Designing a nanobody against a SiaC family protein

An aspartate in a loop between a helix and a strand marks this site on the target, a SiaC family regulatory phosphoprotein domain-containing protein from unclassified Bacteroidota.

Target sequence: MEKIIINNQSGDTPKITLDKEANVFEICGKSFPENAVEFYSPVIKWINEYAQSPNPETIFTINLDYFNSSSSKKIFEILMKLEQITTTGGNILVKWYYDENDDVMFTRSKDIQDVLDIPIEFIKKTKPK

Starting nanobody: QVQLVESGGGSVQPGESLRLSCQASGRSVSNMAMAWYRQAPGKQRELVARIFRSGRTVYGDSAWGRFTISRDNTRNTVYLQMTSLNVEDTAVYYCNGVPYGDISEDEPPFYWGRGTQVTVSS

Predicted complex (target, then binder):
């Protein structure tokens, strides 16, 4: 299947790499697109197809410094689609990076883990001033 | 560090039962997605059964209706009860664990045991 590479040119949308052959799956940067439905639609379609015949082991990285509420809904939808991998025989881990000092982000990520069976590894980011 | 040790494999005749055990150390089986995979000669490794932190289970097509995965948190052990075994079930069976929650960056994302051989022959 064709890979997706979206580069962050404006700073208001994340960098996205979805490459089955290289086994690379990343969403990084900041996410406050003007139209989250339009921005994420091809990403979600790609993930839905991938989950039907996934690689044996998938590590999906979410490393967002910020995302707005409309992006949050799309991130959750993406995670729901990734959960299908666990039923099609693939092994999956989501790596979720969070800022140590962002209590809201940390709480949100823990709430998502409570609703989904997909394993999520929470990786603390420590930034000096 | 997590270690997974399988046991209970062996040789059986078709129609017989076996129970495999996977004892974990370093992390509770209740805080990992635990699974059994198997690999027959010349075939790709395939999912047999998975049990999530929630207790929900998933079974591979080859195991459905014949195998049961279960978890004993007190003994930190996951089991695979296999019934109605046939020759196609001959494989090395691997225990797998994927941690939830806070994991150090130095830990591997997927933990695997060494495997235990199951041989079904008439």
């Amino acid at each position: 299947m064709e890979k997706i590479i979206i580069n962050n040119q404006s700073g208001d949308t994340p960098k996205i790499t979805l490459d089955k052959e290289a086994n690379v799956f990343e969403i990084c940067g900041k996410s406050f697109p003007e139209n989250a439905v339009e921005f994420y639609s091809p990403v979600i379609k790609w993930i839905n197809e991938y989950a039907q015949s996934p690689n044996p082991e998938t590590i999906f990285t979410i490393n967002l410094d910020y995302f707005n509420s409309s992006s949050s809904k799309k991130i959750f939808e993406i995670l729901m689609k990734l959960e299908q991998i666990t039923t099609t025989g693939g092994n999956i881990l989501v790596k979720w990076y969070y800022d140590e000092n962002d209590d809201v982000m940390f709480t949100r990520s823990k709430d998502i883990q409570d609703v989904l069976d997909i394993p999520i590894e929470f990786i603390k980011k420590t930034k000096p001033k | 560090q997590v270690q997974l040790v399988e046991s209970g494999g062996g040789s059986v005749q078709p129609g017989e039962s076996l129970r495999l055990s996977c004892q974990a150390s370093g992390r509770s089986v209740s805080n990992m997605a635990m699974a059994w995979y198997r690999q027959a000669p010349g075939k790709q490794r395939e999912l047999v059964a998975r049990i999530f932190r929630s207790g929900r289970t998933v079974y591979g097509d080859s195991a459905w209706g014949r195998f049961t995965i279960s978890r004993d948190n007190t003994r930190n052990t996951v089991y695979l009860q296999m019934t109605s075994l046939n020759v196609e079930d001959t494989a090395v069976y691997y225990c797998n664990g994927v941690p939830y929650g806070d994991i150090s960056e130095d830990e591997p994302p997927f933990y695997w045991g060494r495997g235990t051989q199951v041989t079904v022959s008439s």

Every structure and binding effect here is computed, not measured. Numbering runs sequentially along each chain, not by an antibody scheme. Edited residues are the binder's, and the partners they touch are the target's. Each candidate is built from and compared with the incumbent, the best design so far.

Q: What follows from valine in place of Ile103, aspartate in place of Ser104 and leucine in place of Phe110, all in CDR3? Ile103 rests on target Glu121, Ser104 grazes it, and Phe110 covers Glu57, Ile59, Asn91, Ile92 and Leu93.

A: Predicted affinity decreases sharply, with no reliable pose. Leucine may cover the ring's patch poorly, but that edit is not isolated.

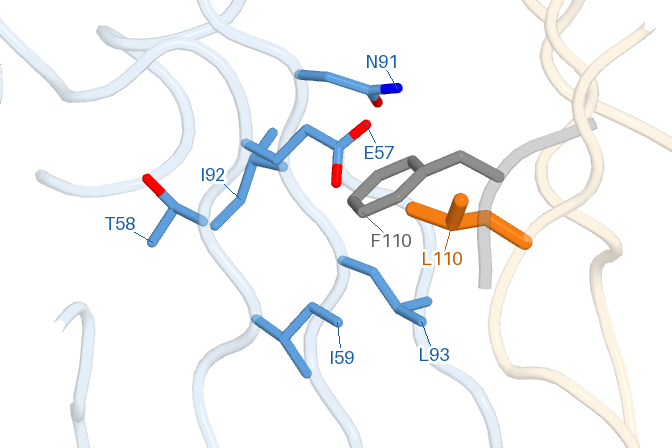
Leucine (orange) in place of Phe110 (gray), with target residues including Ile59 and Leu93 in blue. Only one of the repeated predictions is pictured each time, with dashes for its possible hydrogen bonds; the text goes by what most predictions agree on, which may be fewer bonds.

Q: What about histidine in place of Arg50, lysine in place of Arg56 and leucine in place of Gly101? In CDR2, Arg50 hydrogen-bonds to Thr86, Gly90 and Asn91, and Arg56 salt-bridges Asp117. CDR3's Gly101 pairs backbones with Ile120.

A: This is a far poorer predicted binder, uncertainly placed. Shorter side chains may miss the arginines' partners, or leucine may crowd the strand.

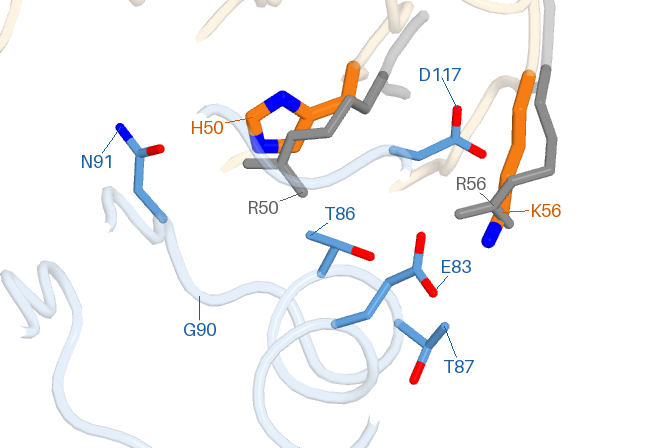
Histidine in place of Arg50 and lysine in place of Arg56, with target Thr86 and Asp117.

Q: How does glycine in place of Pro109 fare, where the CDR3 proline leans on Ile59?

A: Predicted affinity increases, and the edit is kept. Glycine only brushes Leu93 and Glu121. Binder Glu105 now meets Ile123, while binder Tyr37 and Arg50 each lose a hydrogen bond. A freer loop may settle better.

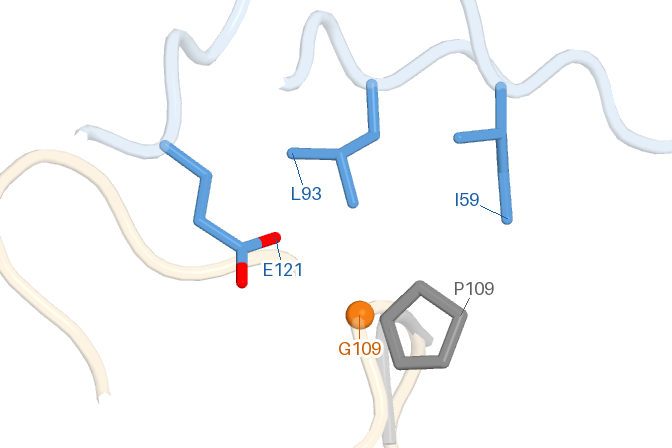
Glycine in place of Pro109, with target Ile59, Leu93 and Glu121.

Q: What comes of glutamine in place of Val98, tyrosine in place of Ile103 and proline in place of Gly109? CDR3's Val98 sits against Leu93 and Pro119, and the other two touch Glu121.

A: The modelled interaction gets much weaker, leaving no dependable pose. Restoring proline undoes a gain, and polar glutamine probably suits the nonpolar patch badly.

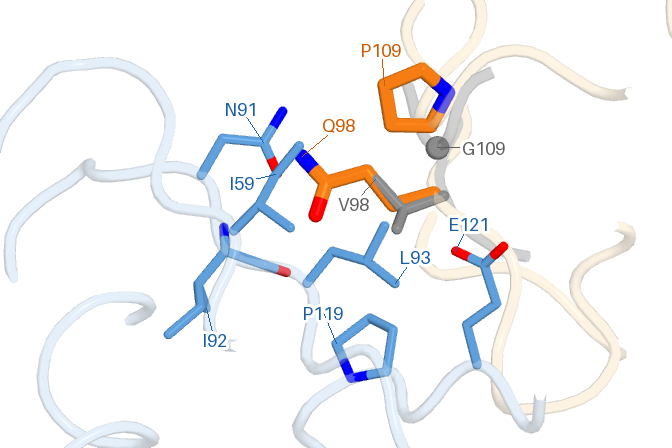
Glutamine in place of Val98 and proline in place of Gly109, overlaid on the earlier pose with target Leu93 and Pro119.

Q: What about glycine in place of Asp102, valine in place of Glu105 and glutamate in place of Phe110? Asp102 skims Tyr98, Phe106 and Phe122, Glu105 meets Ile123, and Phe110 covers the Ile59 patch.

A: Predicted affinity decreases greatly, and placement is uncertain. A charge against target Ile59 and Leu93 is one plausible cause.

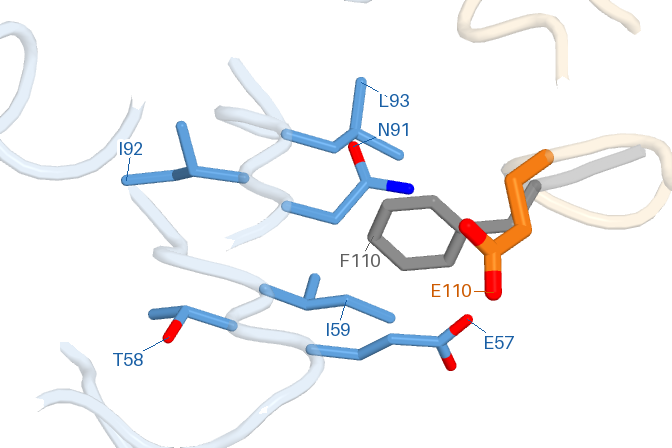
Glutamate in place of Phe110, overlaid on the earlier pose with target Ile59 and Leu93.

Q: How do alanine in place of Gly101 and asparagine in place of Asp102 fare? Gly101 now pairs backbones with Ile120 and Phe122, while Asp102 makes only glancing contacts.

A: The candidate is a far poorer predicted binder, lacking a reliable pose. Even a methyl group may disturb the pairing, though asparagine could contribute.

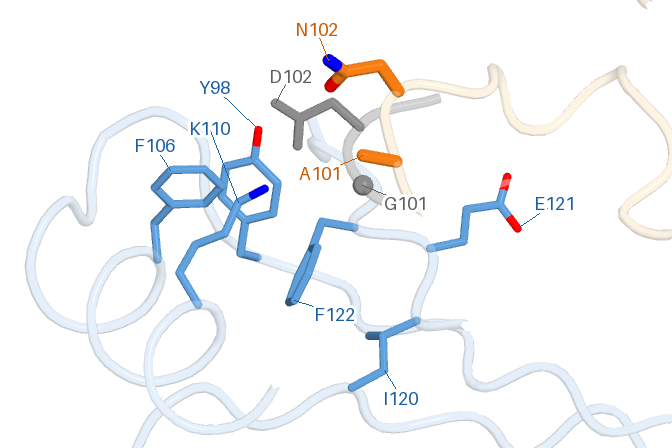
Alanine in place of Gly101 and asparagine in place of Asp102, with target Ile120 and Phe122.

Q: What follows from valine in place of Asp102, which skims Phe106, and lysine in place of Ile103, which rests on Glu121?

A: The modelled interaction gets stronger, and both edits carry forward. Valine nestles against Phe106, while lysine salt-bridges Glu121 and pairs backbones with Phe122. Either nonpolar packing or longer strand pairing could explain the gain.

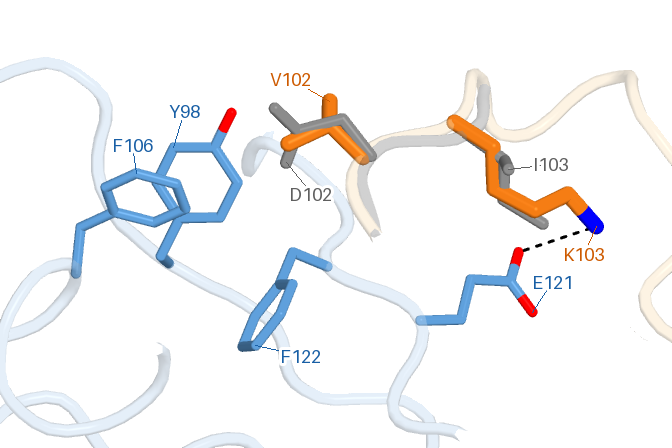
Valine in place of Asp102 and lysine in place of Ile103, with target Phe106 and Glu121.

Q: What about lysine in place of Phe52 and methionine in place of Val102? CDR2's Phe52 lies against Thr86 and Asp117, and Val102 against Phe106.

A: Predicted affinity decreases. Lysine hydrogen-bonds to Thr86, and methionine shifts to Tyr98 and Phe122. Binder Tyr100 loses its bond to Asp117's backbone, which may outweigh the new contacts.

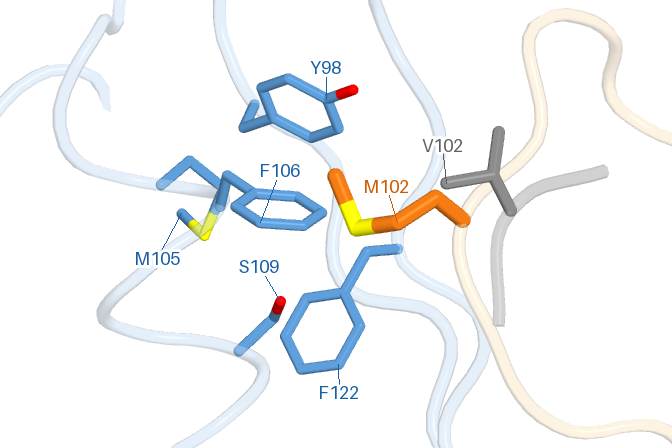
Methionine in place of Val102, with target Tyr98, Phe106 and Phe122.

Q: What does threonine in place of Phe52, beside Thr86 and Asp117, do alone?

A: The modelled interaction gets much weaker. Threonine hydrogen-bonds to Asp117 but leaves Thr86, and binder Tyr100 again loses its backbone partner. The ring's bulk seems more valuable than an added polar bond.

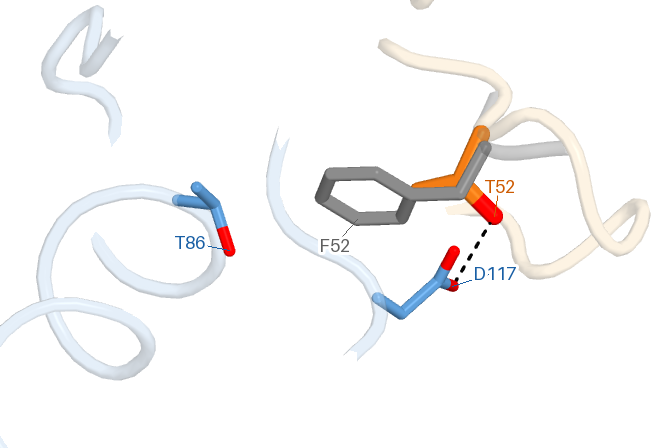
Threonine in place of Phe52, with target Thr86 and Asp117.

Q: How do serine in place of Arg53, leucine in place of Pro99 and tyrosine in place of Phe110 fare? Arg53 grazes Gln113 and Asp114, Pro99 grazes Pro119, and Phe110 covers the Ile59 patch.

A: Predicted affinity decreases steeply, with no trustworthy pose. The hydroxyl may not fit, or losing proline may reshape CDR3.

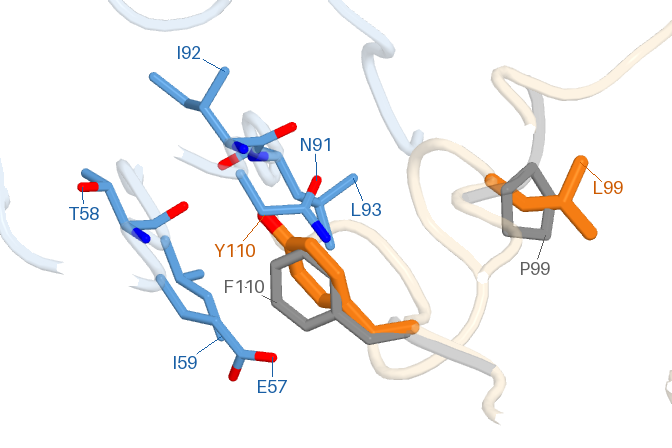
Tyrosine in place of Phe110 and leucine in place of Pro99, overlaid on the earlier pose with target Ile59 and Leu93.

Q: What comes of serine in place of Gly101, paired with Ile120 and Phe122, and leucine in place of Ser104, which brushes Glu121?

A: This is a much poorer predicted binder, uncertainly placed. As with leucine and alanine at position 101, a side chain may obstruct backbone pairing.

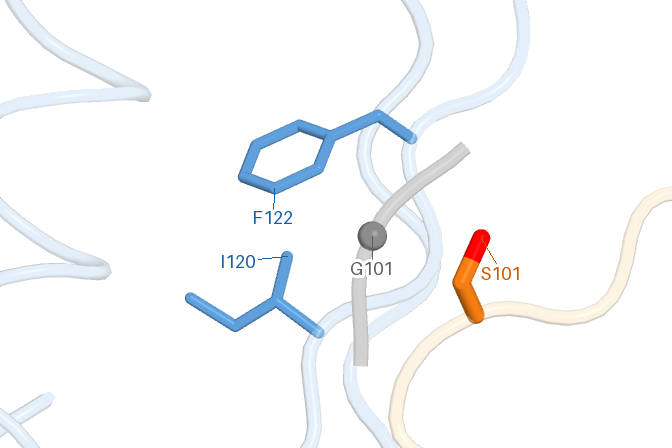
Serine in place of Gly101, with target Ile120 and Phe122.

Q: What about glycine in place of Ser54, glutamine in place of Arg56 and asparagine in place of Gly109? Ser54 and Arg56 bond to Asp117, while Gly109 skims Leu93 and Glu121.

A: The modelled interaction gets far weaker. Asparagine meets Ile59 and Leu93 and hydrogen-bonds to Lys95, but both bonds to Asp117 vanish, as does binder Lys103's backbone pairing. Those losses probably dominate.

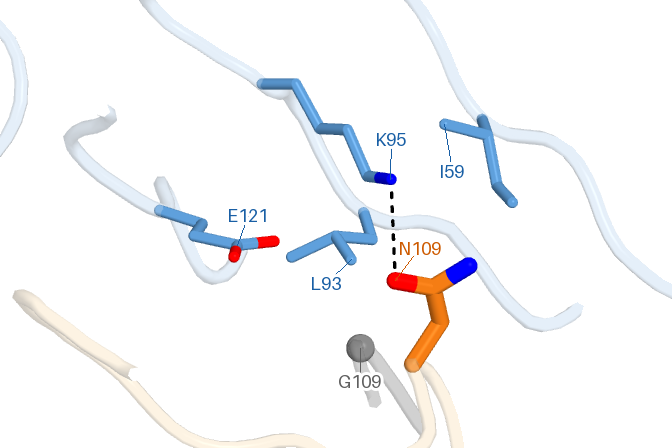
Asparagine in place of Gly109, with target Ile59, Leu93 and Lys95.

Q: What does glutamine in place of Val98, against Leu93 and Pro119, do alone?

A: Predicted affinity decreases sharply. Glutamine retains only Pro119, binder Asn96 loses its bond to Asn91, and binder Gly101 loses both backbone bonds. The longer polar side chain apparently pries the loop away.

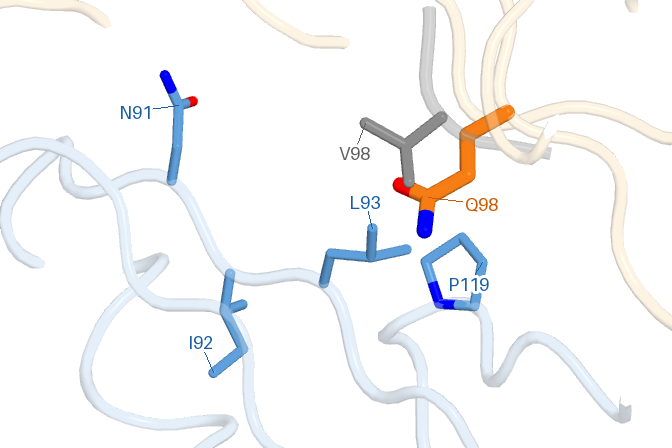
Glutamine in place of Val98, with target Leu93 and Pro119.

Q: What follows from tryptophan in place of Phe52, phenylalanine in place of Ser54 and leucine in place of Lys103? The first two contact Asp117, and Lys103 salt-bridges Glu121.

A: Predicted affinity is about level, so the incumbent stays. Tryptophan keeps Thr86 and Asp117 and adds Pro119, perhaps offsetting losses that include serine's hydrogen bond and the salt bridge.

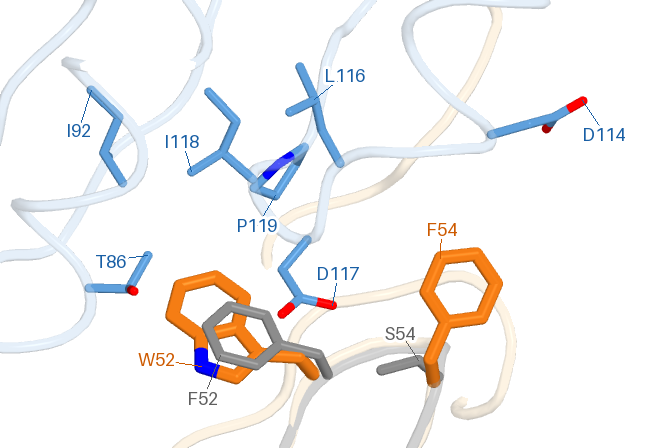
Tryptophan in place of Phe52 and phenylalanine in place of Ser54, with target Asp117 and Pro119.

Q: How do valine in place of Ala33, isoleucine in place of Lys103 and aspartate in place of Glu105 fare? CDR1's Ala33 scarcely reaches Pro119, Lys103 salt-bridges Glu121, and Glu105 meets Ile123.

A: This better predicted binder becomes the incumbent. Valine presses on Pro119, isoleucine spans Glu121 and Ile123 with backbone pairing intact, and aspartate hydrogen-bonds to Tyr97. Together they seem to outweigh the lost salt bridge.

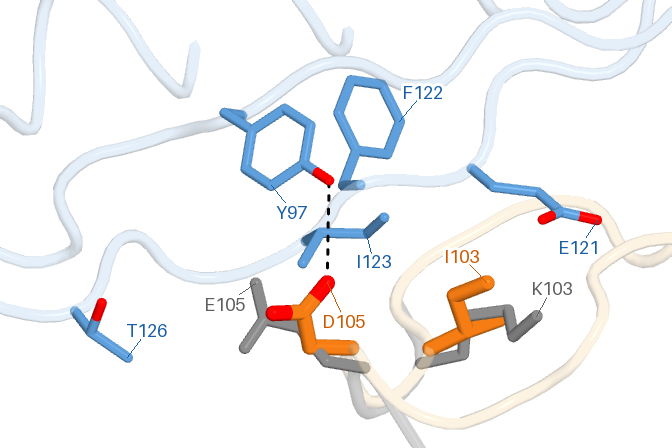
Isoleucine in place of Lys103 and aspartate in place of Glu105, with target Tyr97, Glu121 and Ile123.

Q: What about leucine in place of Ile103, which spans Glu121 and Ile123?

A: The modelled interaction gets weaker. Leucine misses Ile123, and binder Val58 leaves Thr87. Isoleucine's branching near the backbone probably suits this strand better.

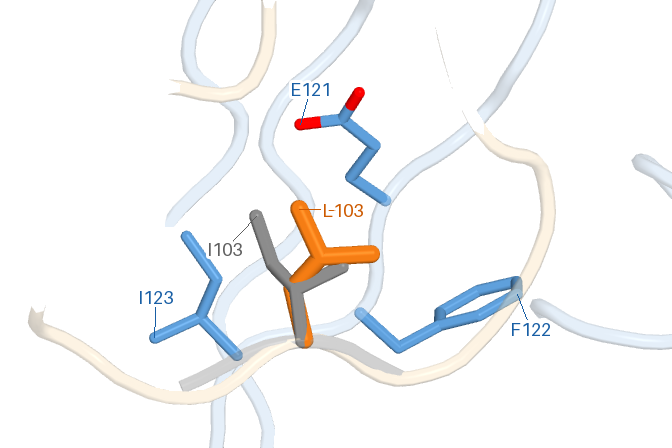
Leucine in place of Ile103, with target Glu121 and Ile123.

Q: What comes of arginine in place of Phe52, methionine in place of Ser54 and glycine in place of Arg56, all contacting Asp117?

A: Predicted affinity decreases. Arginine takes over the salt bridge and hydrogen-bonds to Thr86, but methionine only grazes Asp117 and glycine makes no lasting contact. The relocated charge seems to compensate only partly.

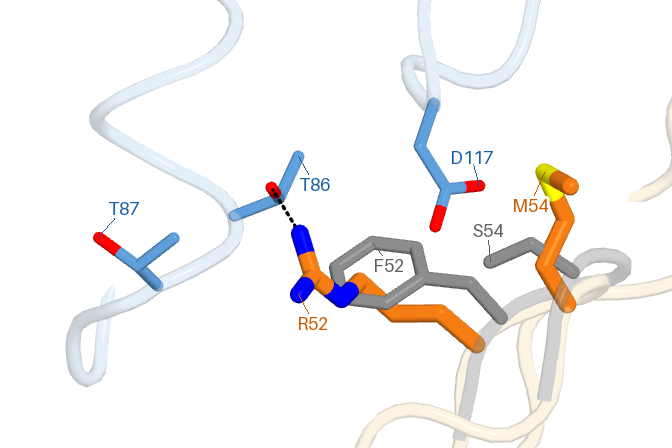
Arginine in place of Phe52 and methionine in place of Ser54, with target Thr86 and Asp117.

Q: How do lysine in place of Gly101, paired with the target strand, and arginine in place of Phe110, on the Ile59 patch, fare?

A: The result is a far poorer predicted binder without a dependable pose. Long, charged side chains probably suit neither spot.

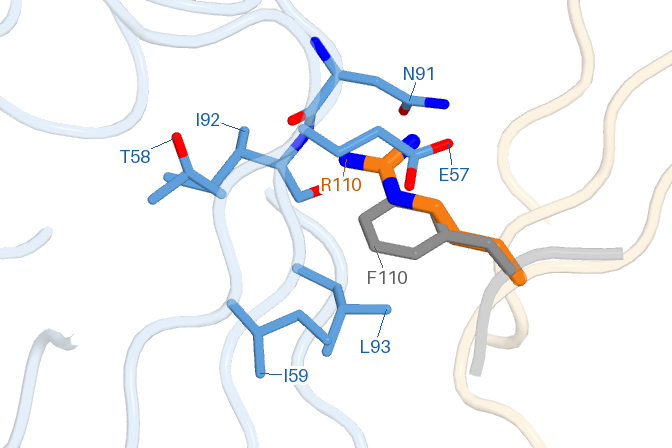
Arginine in place of Phe110, overlaid on the earlier pose with target Ile59 and Leu93.

The best design overall, a far better predicted binder than the start, has valine in place of Ala33, valine in place of Asp102, aspartate in place of Glu105 and glycine in place of Pro109.

Final sequence: QVQLVESGGGSVQPGESLRLSCQASGRSVSNMVMAWYRQAPGKQRELVARIFRSGRTVYGDSAWGRFTISRDNTRNTVYLQMTSLNVEDTAVYYCNGVPYGVISDDEPGFYWGRGTQVTVSS

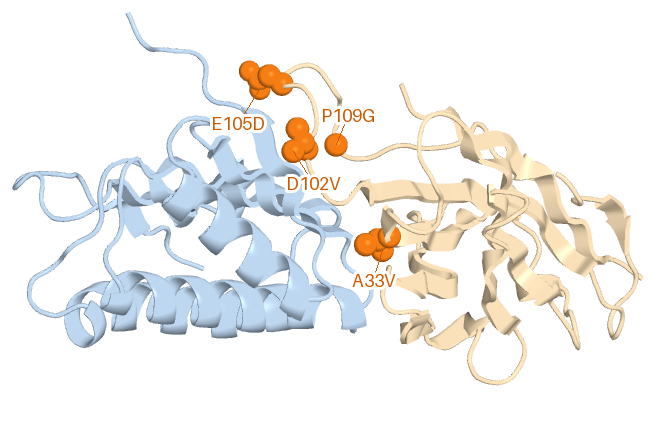
The final complex, target pale blue and binder pale orange, with side chains that differ from the start as orange spheres.

The predictions favor a CDR3 that pairs backbones with target Ile120 and Phe122, using glycine at binder position 101 and isoleucine at 103, with flexible glycine at 109. They favor nonpolar cover for target Ile59, Leu93 and Pro119 from binder Val98 and Phe110, although positions 101 and 110 change only alongside others. Binder Val33, Val102 and Asp105 likewise earn only shared credit. Around target Asp117, the preferred binder residues are an aromatic ring at 52, serine at 54 and arginine at 56. The predictions discourage a side chain at 101, a long polar one at 98, replacing Phe110, and giving up both CDR2 bonds to target Asp117.